Designing an antibody Fv against 4-hydroxybenzoyl-CoA thioesterase

The target was 4-hydroxybenzoyl-CoA thioesterase from Actinomycetes: MNGLRPVVRRVEHVDTDAAGVVHFSRYASLMETAILENLESLGQGVTALADDGLDLAVAETHLKYHLPARFPDEVSITVRVDRVGGASCRLHSQIHRTADGETALLASGDLVLCVVDRARGTVAPLPAPLRQTLRDRLTRATA

The starting Fv had these heavy (HC) and light (LC) chains, each numbered sequentially: VH: QVQLVQSGAEVKKPGASVKVSCKASGYTSNKFNTHWVRQAPGQGLEWMGYIYTYDGTTKYNEKFRGKATMTSDTSASTAYMELSSLRSDDTAVYYCARSFHLLLRLKYWGQGTTVTVSS VL: DIVMTQSPSTLSASVGDRVTITCKASQDIYGFLAWYQQKPGKAPKLLISDADDLKSGVPSRFSGSGSGTEFTLTISSLQPDDFATYFCQQVRELPATFGQGTKLEIK

Structure prediction before any mutation:
Amino acid sequence: MNGLRPVVRRVEHVDTDAAGVVHFSRYASLMETAILENLESLGQGVTALADDGLDLAVAETHLKYHLPARFPDEVSITVRVDRVGGASCRLHSQIHRTADGETALLASGDLVLCVVDRARGTVAPLPAPLRQTLRDRLTRATA
Amino acid sequence: QVQLVQSGAEVKKPGASVKVSCKASGYTSNKFNTHWVRQAPGQGLEWMGYIYTYDGTTKYNEKFRGKATMTSDTSASTAYMELSSLRSDDTAVYYCARSFHLLLRLKYWGQGTTVTVSS
Amino acid sequence: DIVMTQSPSTLSASVGDRVTITCKASQDIYGFLAWYQQKPGKAPKLLISDADDLKSGVPSRFSGSGSGTEFTLTISSLQPDDFATYFCQQVRELPATFGQGTKLEIK
């Protein structure tokens, strides 16, 4: 029914390099945070998986960097579900800076998620509840 | 753009060893597996194993345990596979290929290295 | 080890034909299946991952389906560039075994 909700964060000074610009790795962390917070709020996040001895993992990432971010920029991280399979799903995330009523795209990325069996350390099939929750939020533009 | 470039063709006598290299370029992460895949003349593909570049962990197809040894040099972005005690039925094209660590689909492939073992 | 059986081993077809290649796993692999295309003298190319996830840059005439133990690769309208050998691979568990291949030849 509902899409995934944007997550809002402030760039912190610790996130920046000597030039005052956000480290590239911080963008990936922000995208992962947005994904995990959304899944947790839907009851299919780390907490629910842990009850079944499973961990959520980011198996693949592909990021594009468009513009730098600086302390104390406020950023909005959006997430959409692009594809859901039996073994993994693909999400697309965008990070926008908002300032003075304007938005700017800072980074975009595709993230492939899978589920790991904690005891074995190997990939497991996506649990049916998680898979259905993601399918219910699949982006119509790709269907 | 990720590229995998393998060392050149090798001709060896039975009992020798060969070490094939696979150099990666255009890639900034070390959290990937480098796999080795064999294709004997006129035959299909055969998964031999992988090495995880991040920590050097190896996984071998049991068929090749003791025959193949996989290593990596992260400073040179290069993976290696050594075949020991070569026999004529080791004649094949050997490919390196890469996957991310958790999902083992092989997105990037080297051009292949032909190893010929003949008396 | 999980055995992957492809059928047919060889398939003759004409440009414009619809073709289907089947891959059967000896045990449940859920959706952990990839399809590859290989032309003579070239490395394989990944076409489809996760049974039905068409990779970027692969023509839309290619599609994959299936789950569990039976999977299909379909080419809806053959083009000259599609004559090649096709392999499936299970990636559910190690060793990550391939099917024996299907050679798609011009009729």

All the effects on binding described here, and all the structures, were predicted by computer rather than measured.

1. The first round paired LC D50→F with LC D52→Q, both in CDR-L2. LC D50 hydrogen-bonded to target S88 and the backbone of target A87, while LC D52 held target R83 through a salt bridge and a backbone hydrogen bond. Predicted binding went down sharply, and the variant could not be placed reliably on the target. Losing those polar interactions was a plausible cause, though neither mutation could be singled out.

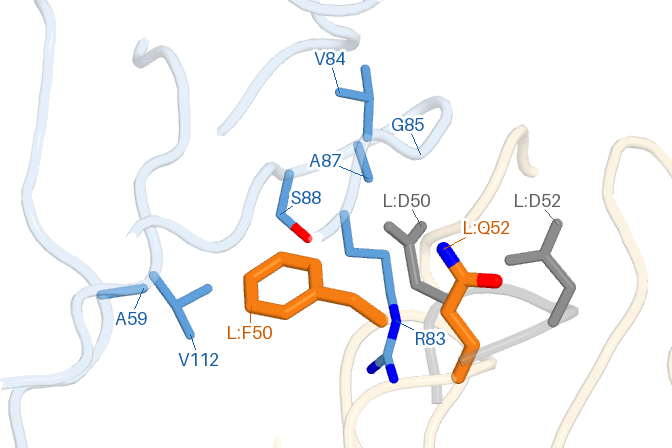
LC D50→F and LC D52→Q near target R83, A87 and S88, with old side chains in gray, new ones in orange and target residues in blue. Only one of the repeated predictions is pictured each time, with dashes for its possible hydrogen bonds; a bond that most other predictions lack is treated as absent in the text.

2. Next came HC L102→Y and LC D53→Y. HC L102, in CDR-H3, lay against target A59, C114, V116 and V123, and LC D53, in CDR-L2, formed salt bridges with target R83 and R90. Following these mutations, the binder was predicted to bind much less tightly than the current lead, still the starting design. No trustworthy structure emerged. Tyrosine may have crowded the nonpolar patch, or the lost negative charge may have been enough.

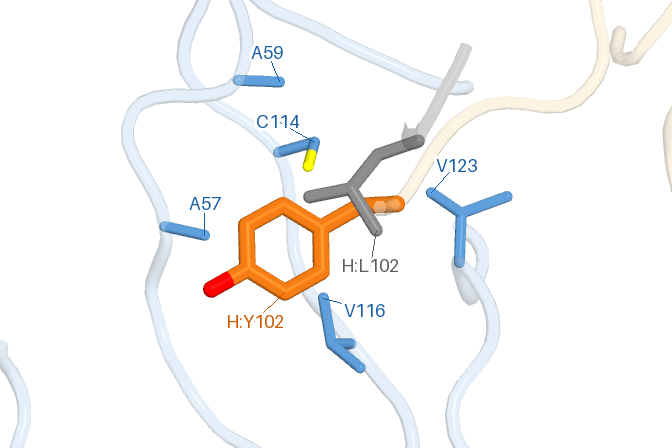
HC L102→Y among target A57, A59, C114, V116 and V123.

3. LC D52→K, on its own, replaced an aspartate that paired with target R83. The computed call was greatly weakened binding relative to the current lead. The binder's position was too uncertain to read contacts from, but the chemistry suggested a reason: a positive side chain now stood where a negative one had faced an arginine.

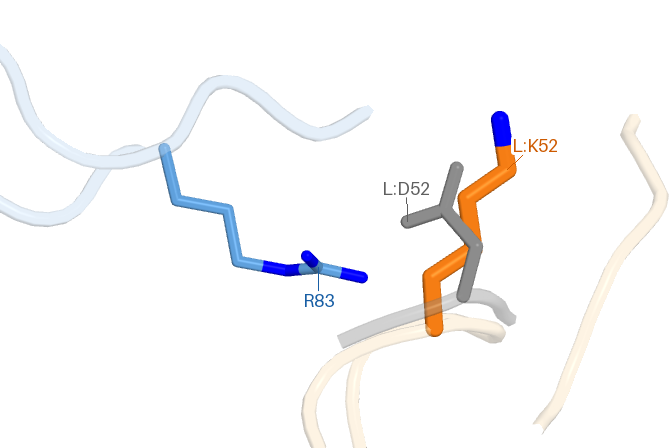
LC D52→K beside target R83.

4. Its neighbour was then changed alone, with LC D53→Q at the position that bridged to target R83 and R90. Modelled binding fell steeply, leaving no dependable picture of the complex. Glutamine can hydrogen-bond but carries no charge, so polarity alone was apparently not enough beside these arginines.

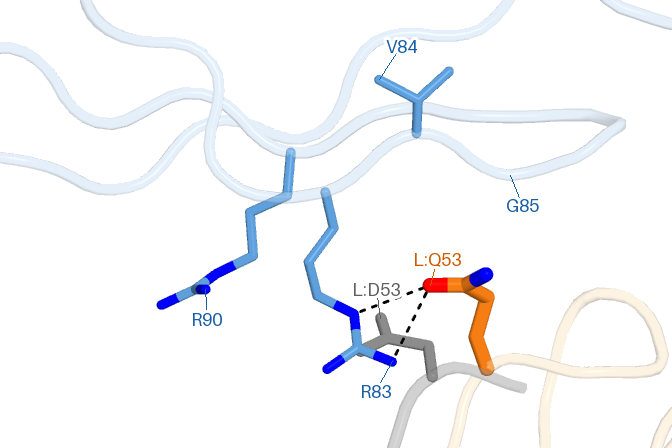
LC D53→Q with target R83, V84, G85 and R90.

5. This round made HC F100→H and HC L102→I in CDR-H3. The phenylalanine rested on target E60, and the leucine on the nonpolar patch around target A59 and C114. With these mutations, the binder was expected to hold the target less tightly than the current lead. Its placement was unresolved. A more polar ring or a differently branched side chain might have fitted less well, but the two effects could not be separated.

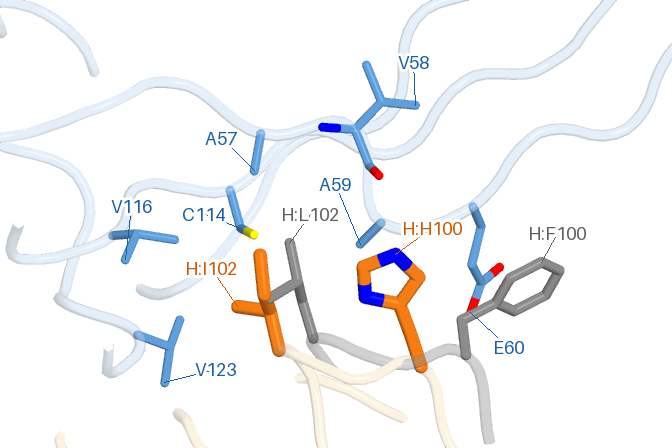
HC F100→H and HC L102→I near target A59, E60, C114 and V123.

6. HC L103→I was combined with LC D53→N. HC L103, also in CDR-H3, touched target A59, C114 and V123, and LC D53 paired with target R83 and R90. The prediction was for far weaker binding than the current lead, again without a reliable structure. Asparagine keeps aspartate's shape but not its charge, so the result agreed with round 4 and said little about the isoleucine.

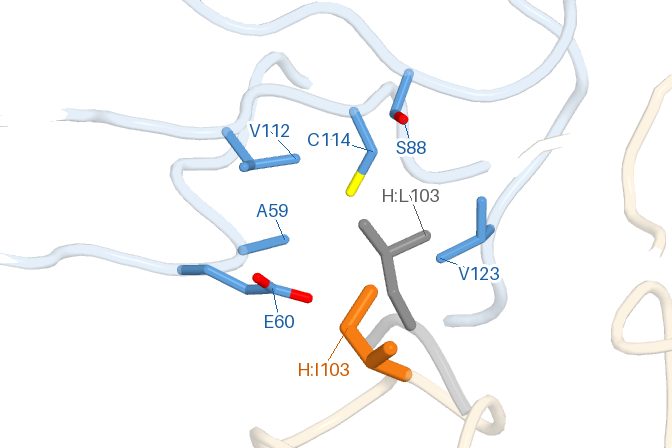
HC L103→I, overlaid on the earlier design's pose, with target A59, E60, C114 and V123.

7. HC K107→Y changed a CDR-H3 lysine that had no lasting contact with the target. Predicted binding went up, and this variant became the current lead. The tyrosine hydrogen-bonded to target E60 and lay against both it and target H62. Elsewhere, HC Y27 reached target F24 and HC F100 reached target H62, while LC D53 lost its salt bridge to target R83. The broader heavy-chain footprint probably outweighed that loss.

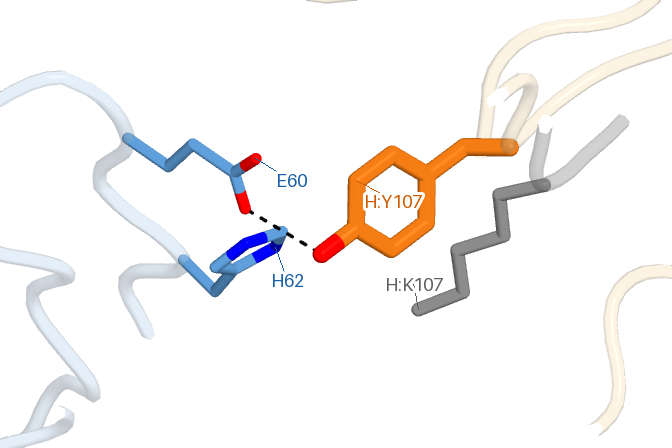
HC K107→Y beside target E60 and H62.

8. The next pair was HC L103→N and LC R92→L. HC L103 sat on the patch around target A59, and LC R92, in CDR-L3, hydrogen-bonded to the backbone of target V123 while lying near the like charge of target R120. After these mutations, the binder was predicted to bind less tightly than the current lead. HC N103 only grazed target A59, LC L92 only grazed target V123, and HC Y27, F100 and L102 each lost some packing. Any relief from charge repulsion seemed too small to pay for the looser fit.

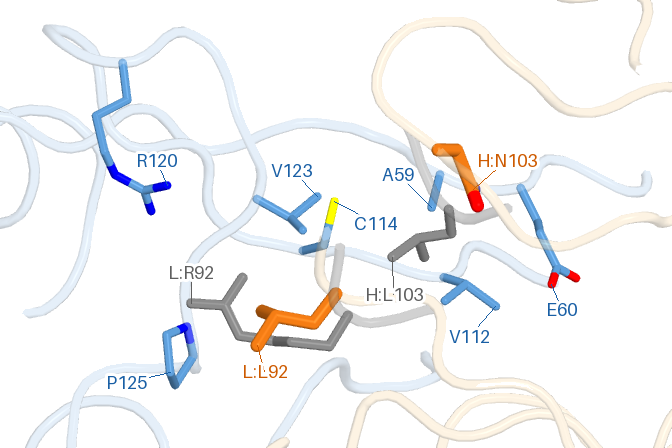
HC L103→N and LC R92→L with target A59, C114, R120 and V123.

9. HC S29→L, in CDR-H1, came with LC G31→E, in CDR-L1. The serine had no persistent partner, and the glycine just brushed target A87. The computed call was improved binding, so both mutations joined HC Y107 in the current lead. LC E31 settled against target G86, while HC L29 made no stable contact and HC L102 left target V123. A side chain where glycine had none may have filled a gap, although the glutamate was not tested alone.

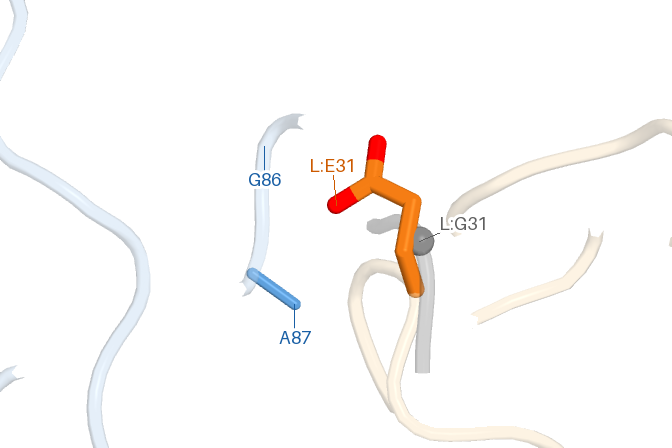
LC G31→E beside target G86 and A87.

10. HC Y107→K and LC E31→G restored two starting residues. The tyrosine had engaged target E60 and H62, and the glutamate target G86. Predicted binding dropped a long way below the current lead. HC K107 formed a salt bridge with target E60, but LC G31 had no regular contact, and HC F100 and L103 slipped off target T61 and E60, respectively. The new charge pair apparently could not replace the lost packing.

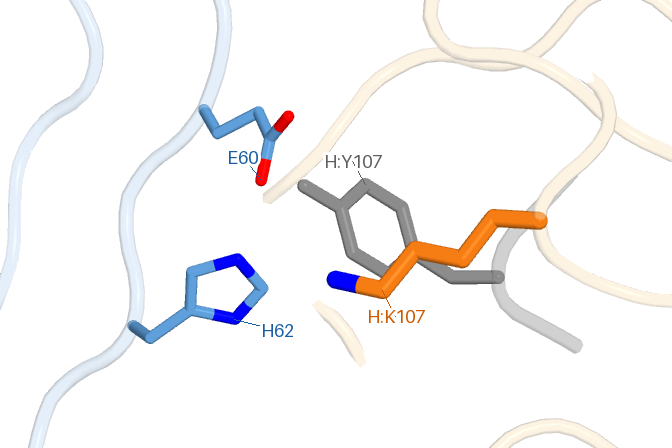
HC Y107→K beside target E60 and H62.

11. This round tried HC L103→Y and LC D50→L. In the current lead, HC L103 touched target A59, E60 and V123, while LC D50 had a hydrogen bond to target S88 and a backbone hydrogen bond with target R83. The resulting binder was expected to bind far less tightly. It shifted on the target, with HC Y103 finding no firm contact and LC L50 meeting target R90 and V112. Some contacts formed elsewhere, but HC F100 and L102 lost packing. Extra bulk, a lost polar anchor or both may have displaced it.

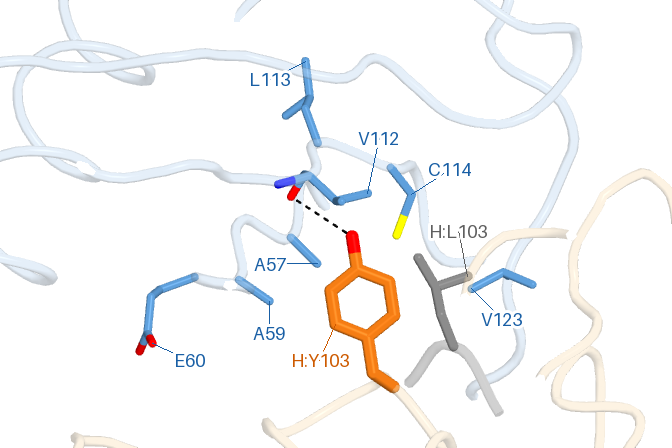
HC L103→Y among target A59, E60, V112, C114 and V123.

12. LC F32→I was paired with LC R92→Y. LC F32, in CDR-L1, covered target A87, V123 and A124, and LC R92 bonded to the backbone of target V123. Binding was computed to be greatly weakened relative to the current lead. The isoleucine reached only target A87, and the tyrosine leaned on target R120. Losing the broad phenylalanine ring was a likely cause, but this round alone could not divide the effect.

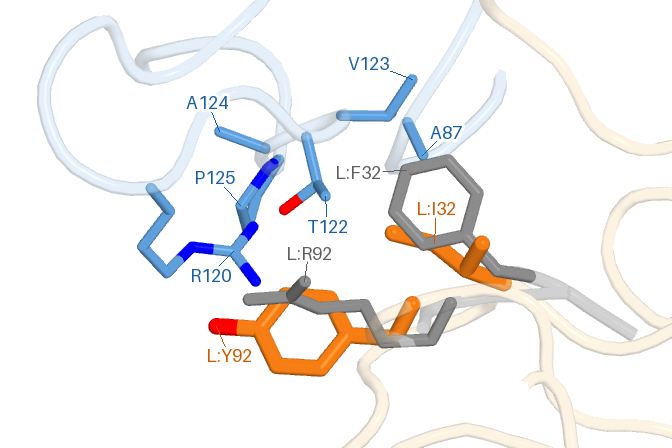
LC F32→I and LC R92→Y with target A87, R120, V123 and A124.

13. HC Y27→S and LC E31→N altered a CDR-H1 tyrosine resting on target F24 and the glutamate resting on target G86. Modelled binding went down markedly, and no convincing arrangement of the complex was found. Serine could hardly reproduce packing between aromatic rings, and asparagine was shorter than glutamate and uncharged, so either mutation could have contributed.

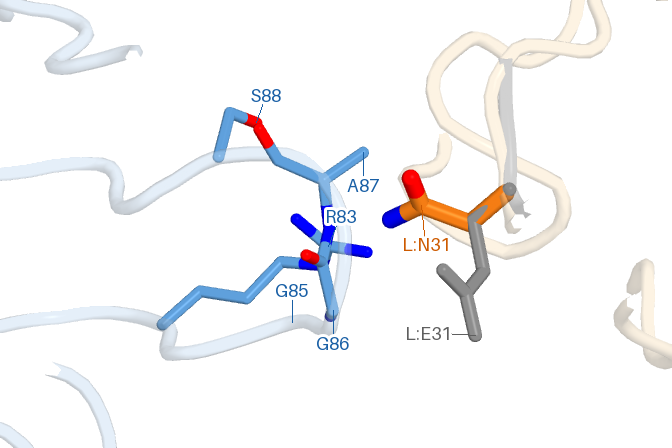
LC E31→N, overlaid on the earlier design's pose, with target G85, G86 and A87.

14. HC Y107→N came with LC R92→Y. HC Y107 engaged target E60 and H62, and LC R92 still bonded to the backbone of target V123. Following these mutations, the binder was predicted to bind more tightly, and both were carried into the current lead. LC Y92 lay along target R120 and hydrogen-bonded to it, whereas HC N107 had no consistent contact. HC L29 now met target S25, and HC N30 bonded to the backbone of target T61, though HC F100 and L102 gave up some packing. Tyrosine plausibly suited target R120 better than another arginine did, but the closer fit of CDR-H1 may also have helped.

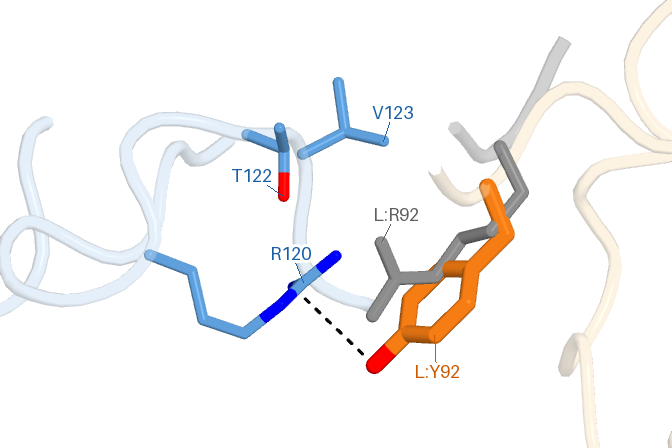
LC R92→Y near target R120, T122 and V123.

15. LC F32→I was then made alone, where the ring spanned target A87, V123, A124 and P125. The predicted call was much weaker binding than the current lead. Isoleucine lost target P125 but kept the rest, while HC L102 gained target V116 and LC Y92 gained a backbone hydrogen bond with target T122. Those contacts hardly explained so large a fall; perhaps the flat ring fitted this surface more closely than a branched chain could.

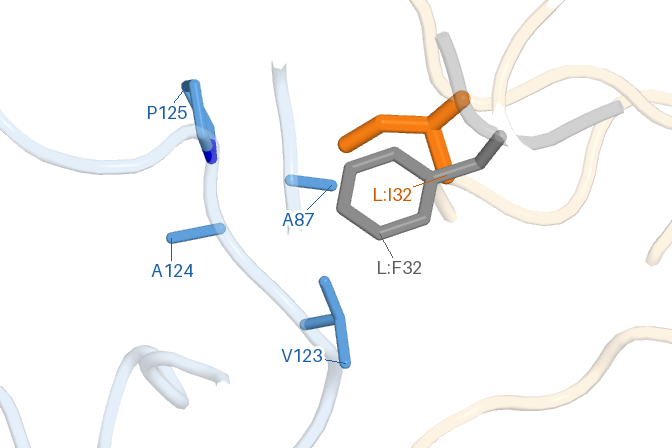
LC F32→I against target A87, V123, A124 and P125.

16. HC R105→M and LC D52→W each replaced a charged residue. HC R105, in CDR-H3, formed a salt bridge with target E60, as LC D52 did with target R83. Predicted binding declined from the current lead. The methionine found no steady partner, the tryptophan lay on target V84 and G85, and LC D50 and D53 lost some packing. LC E31 gained a hydrogen bond to the backbone of target G86. The new contacts probably compensated only partly for the missing charge pairs.

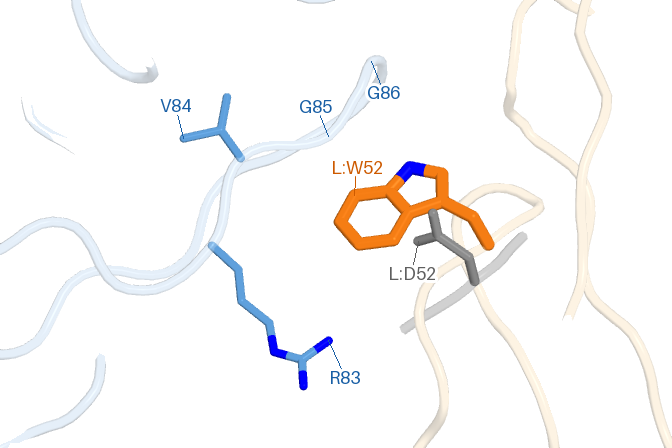
LC D52→W with target R83, V84, G85 and G86.

17. HC N30→Y was combined with LC F32→M. HC N30, in CDR-H1, touched target T61 and bonded to its backbone, and LC F32 covered target A87 and V123 through P125. With this pair, the binder was expected to bind far less tightly than the current lead, and its position could not be established. Removing the LC F32 ring may again have been costly, although the bulkier residue at HC position 30 could have added to the loss.

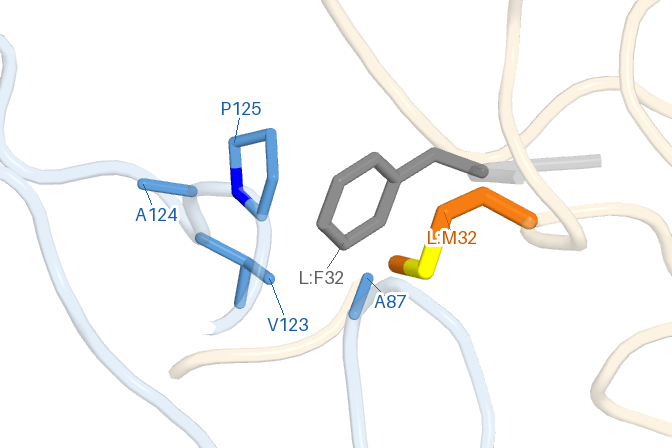
LC F32→M against target A87, V123, A124 and P125.

The best design overall came from round 14. It carried HC S29→L, HC K107→N, LC G31→E and LC R92→Y relative to the start, and it was predicted to bind far better, with a confidently modelled interface.

Its sequence was: VH: QVQLVQSGAEVKKPGASVKVSCKASGYTLNKFNTHWVRQAPGQGLEWMGYIYTYDGTTKYNEKFRGKATMTSDTSASTAYMELSSLRSDDTAVYYCARSFHLLLRLNYWGQGTTVTVSS VL: DIVMTQSPSTLSASVGDRVTITCKASQDIYEFLAWYQQKPGKAPKLLISDADDLKSGVPSRFSGSGSGTEFTLTISSLQPDDFATYFCQQVYELPATFGQGTKLEIK

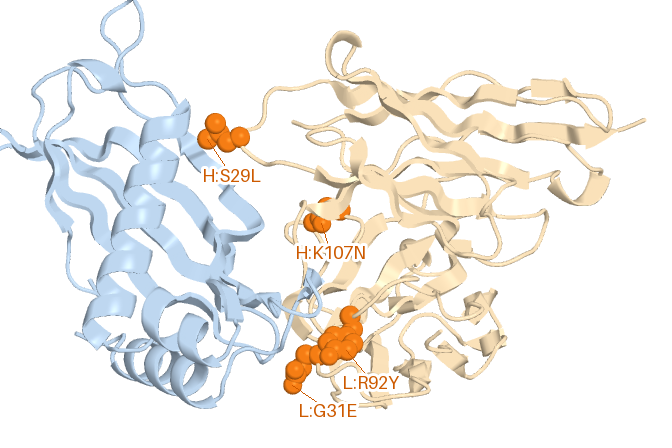
The whole final complex, with the target in pale blue, the binder in pale orange and side chains that differ from the start as orange spheres.

So what did this target want from a binder? On the light chain, the predictions favored an acidic CDR-L2, with LC D52 and D53 facing target R83, LC D53 also reaching target R90, and LC D50 bonding to target S88. They favored the aromatic LC F32 over target A87 and V123 through P125. Single mutations gave the clearest support to LC D52, D53 and F32. LC E31 on target G86 and LC Y92 on target R120 belonged to the best design too, though each arrived with a second mutation.

On the heavy chain, the predictions favored leucines at HC 102 and 103 on the patch around target A59, HC F100 on target E60 and H62, and a positive HC R105 opposite target E60. In CDR-H1, HC Y27 and L29 supplied packing near target F24, and HC N30 a hydrogen bond to target T61. These preferences rested on modelled contacts and paired mutations. At HC 107, tyrosine was favored over lysine, yet the best design made no steady contact there.

The predictions argued against reversing or neutralizing the charges facing the target's arginines and against trading the LC F32 ring for a nonaromatic chain. More tentatively, they also argued against putting bulky, polar or differently branched residues in place of HC L102 and L103.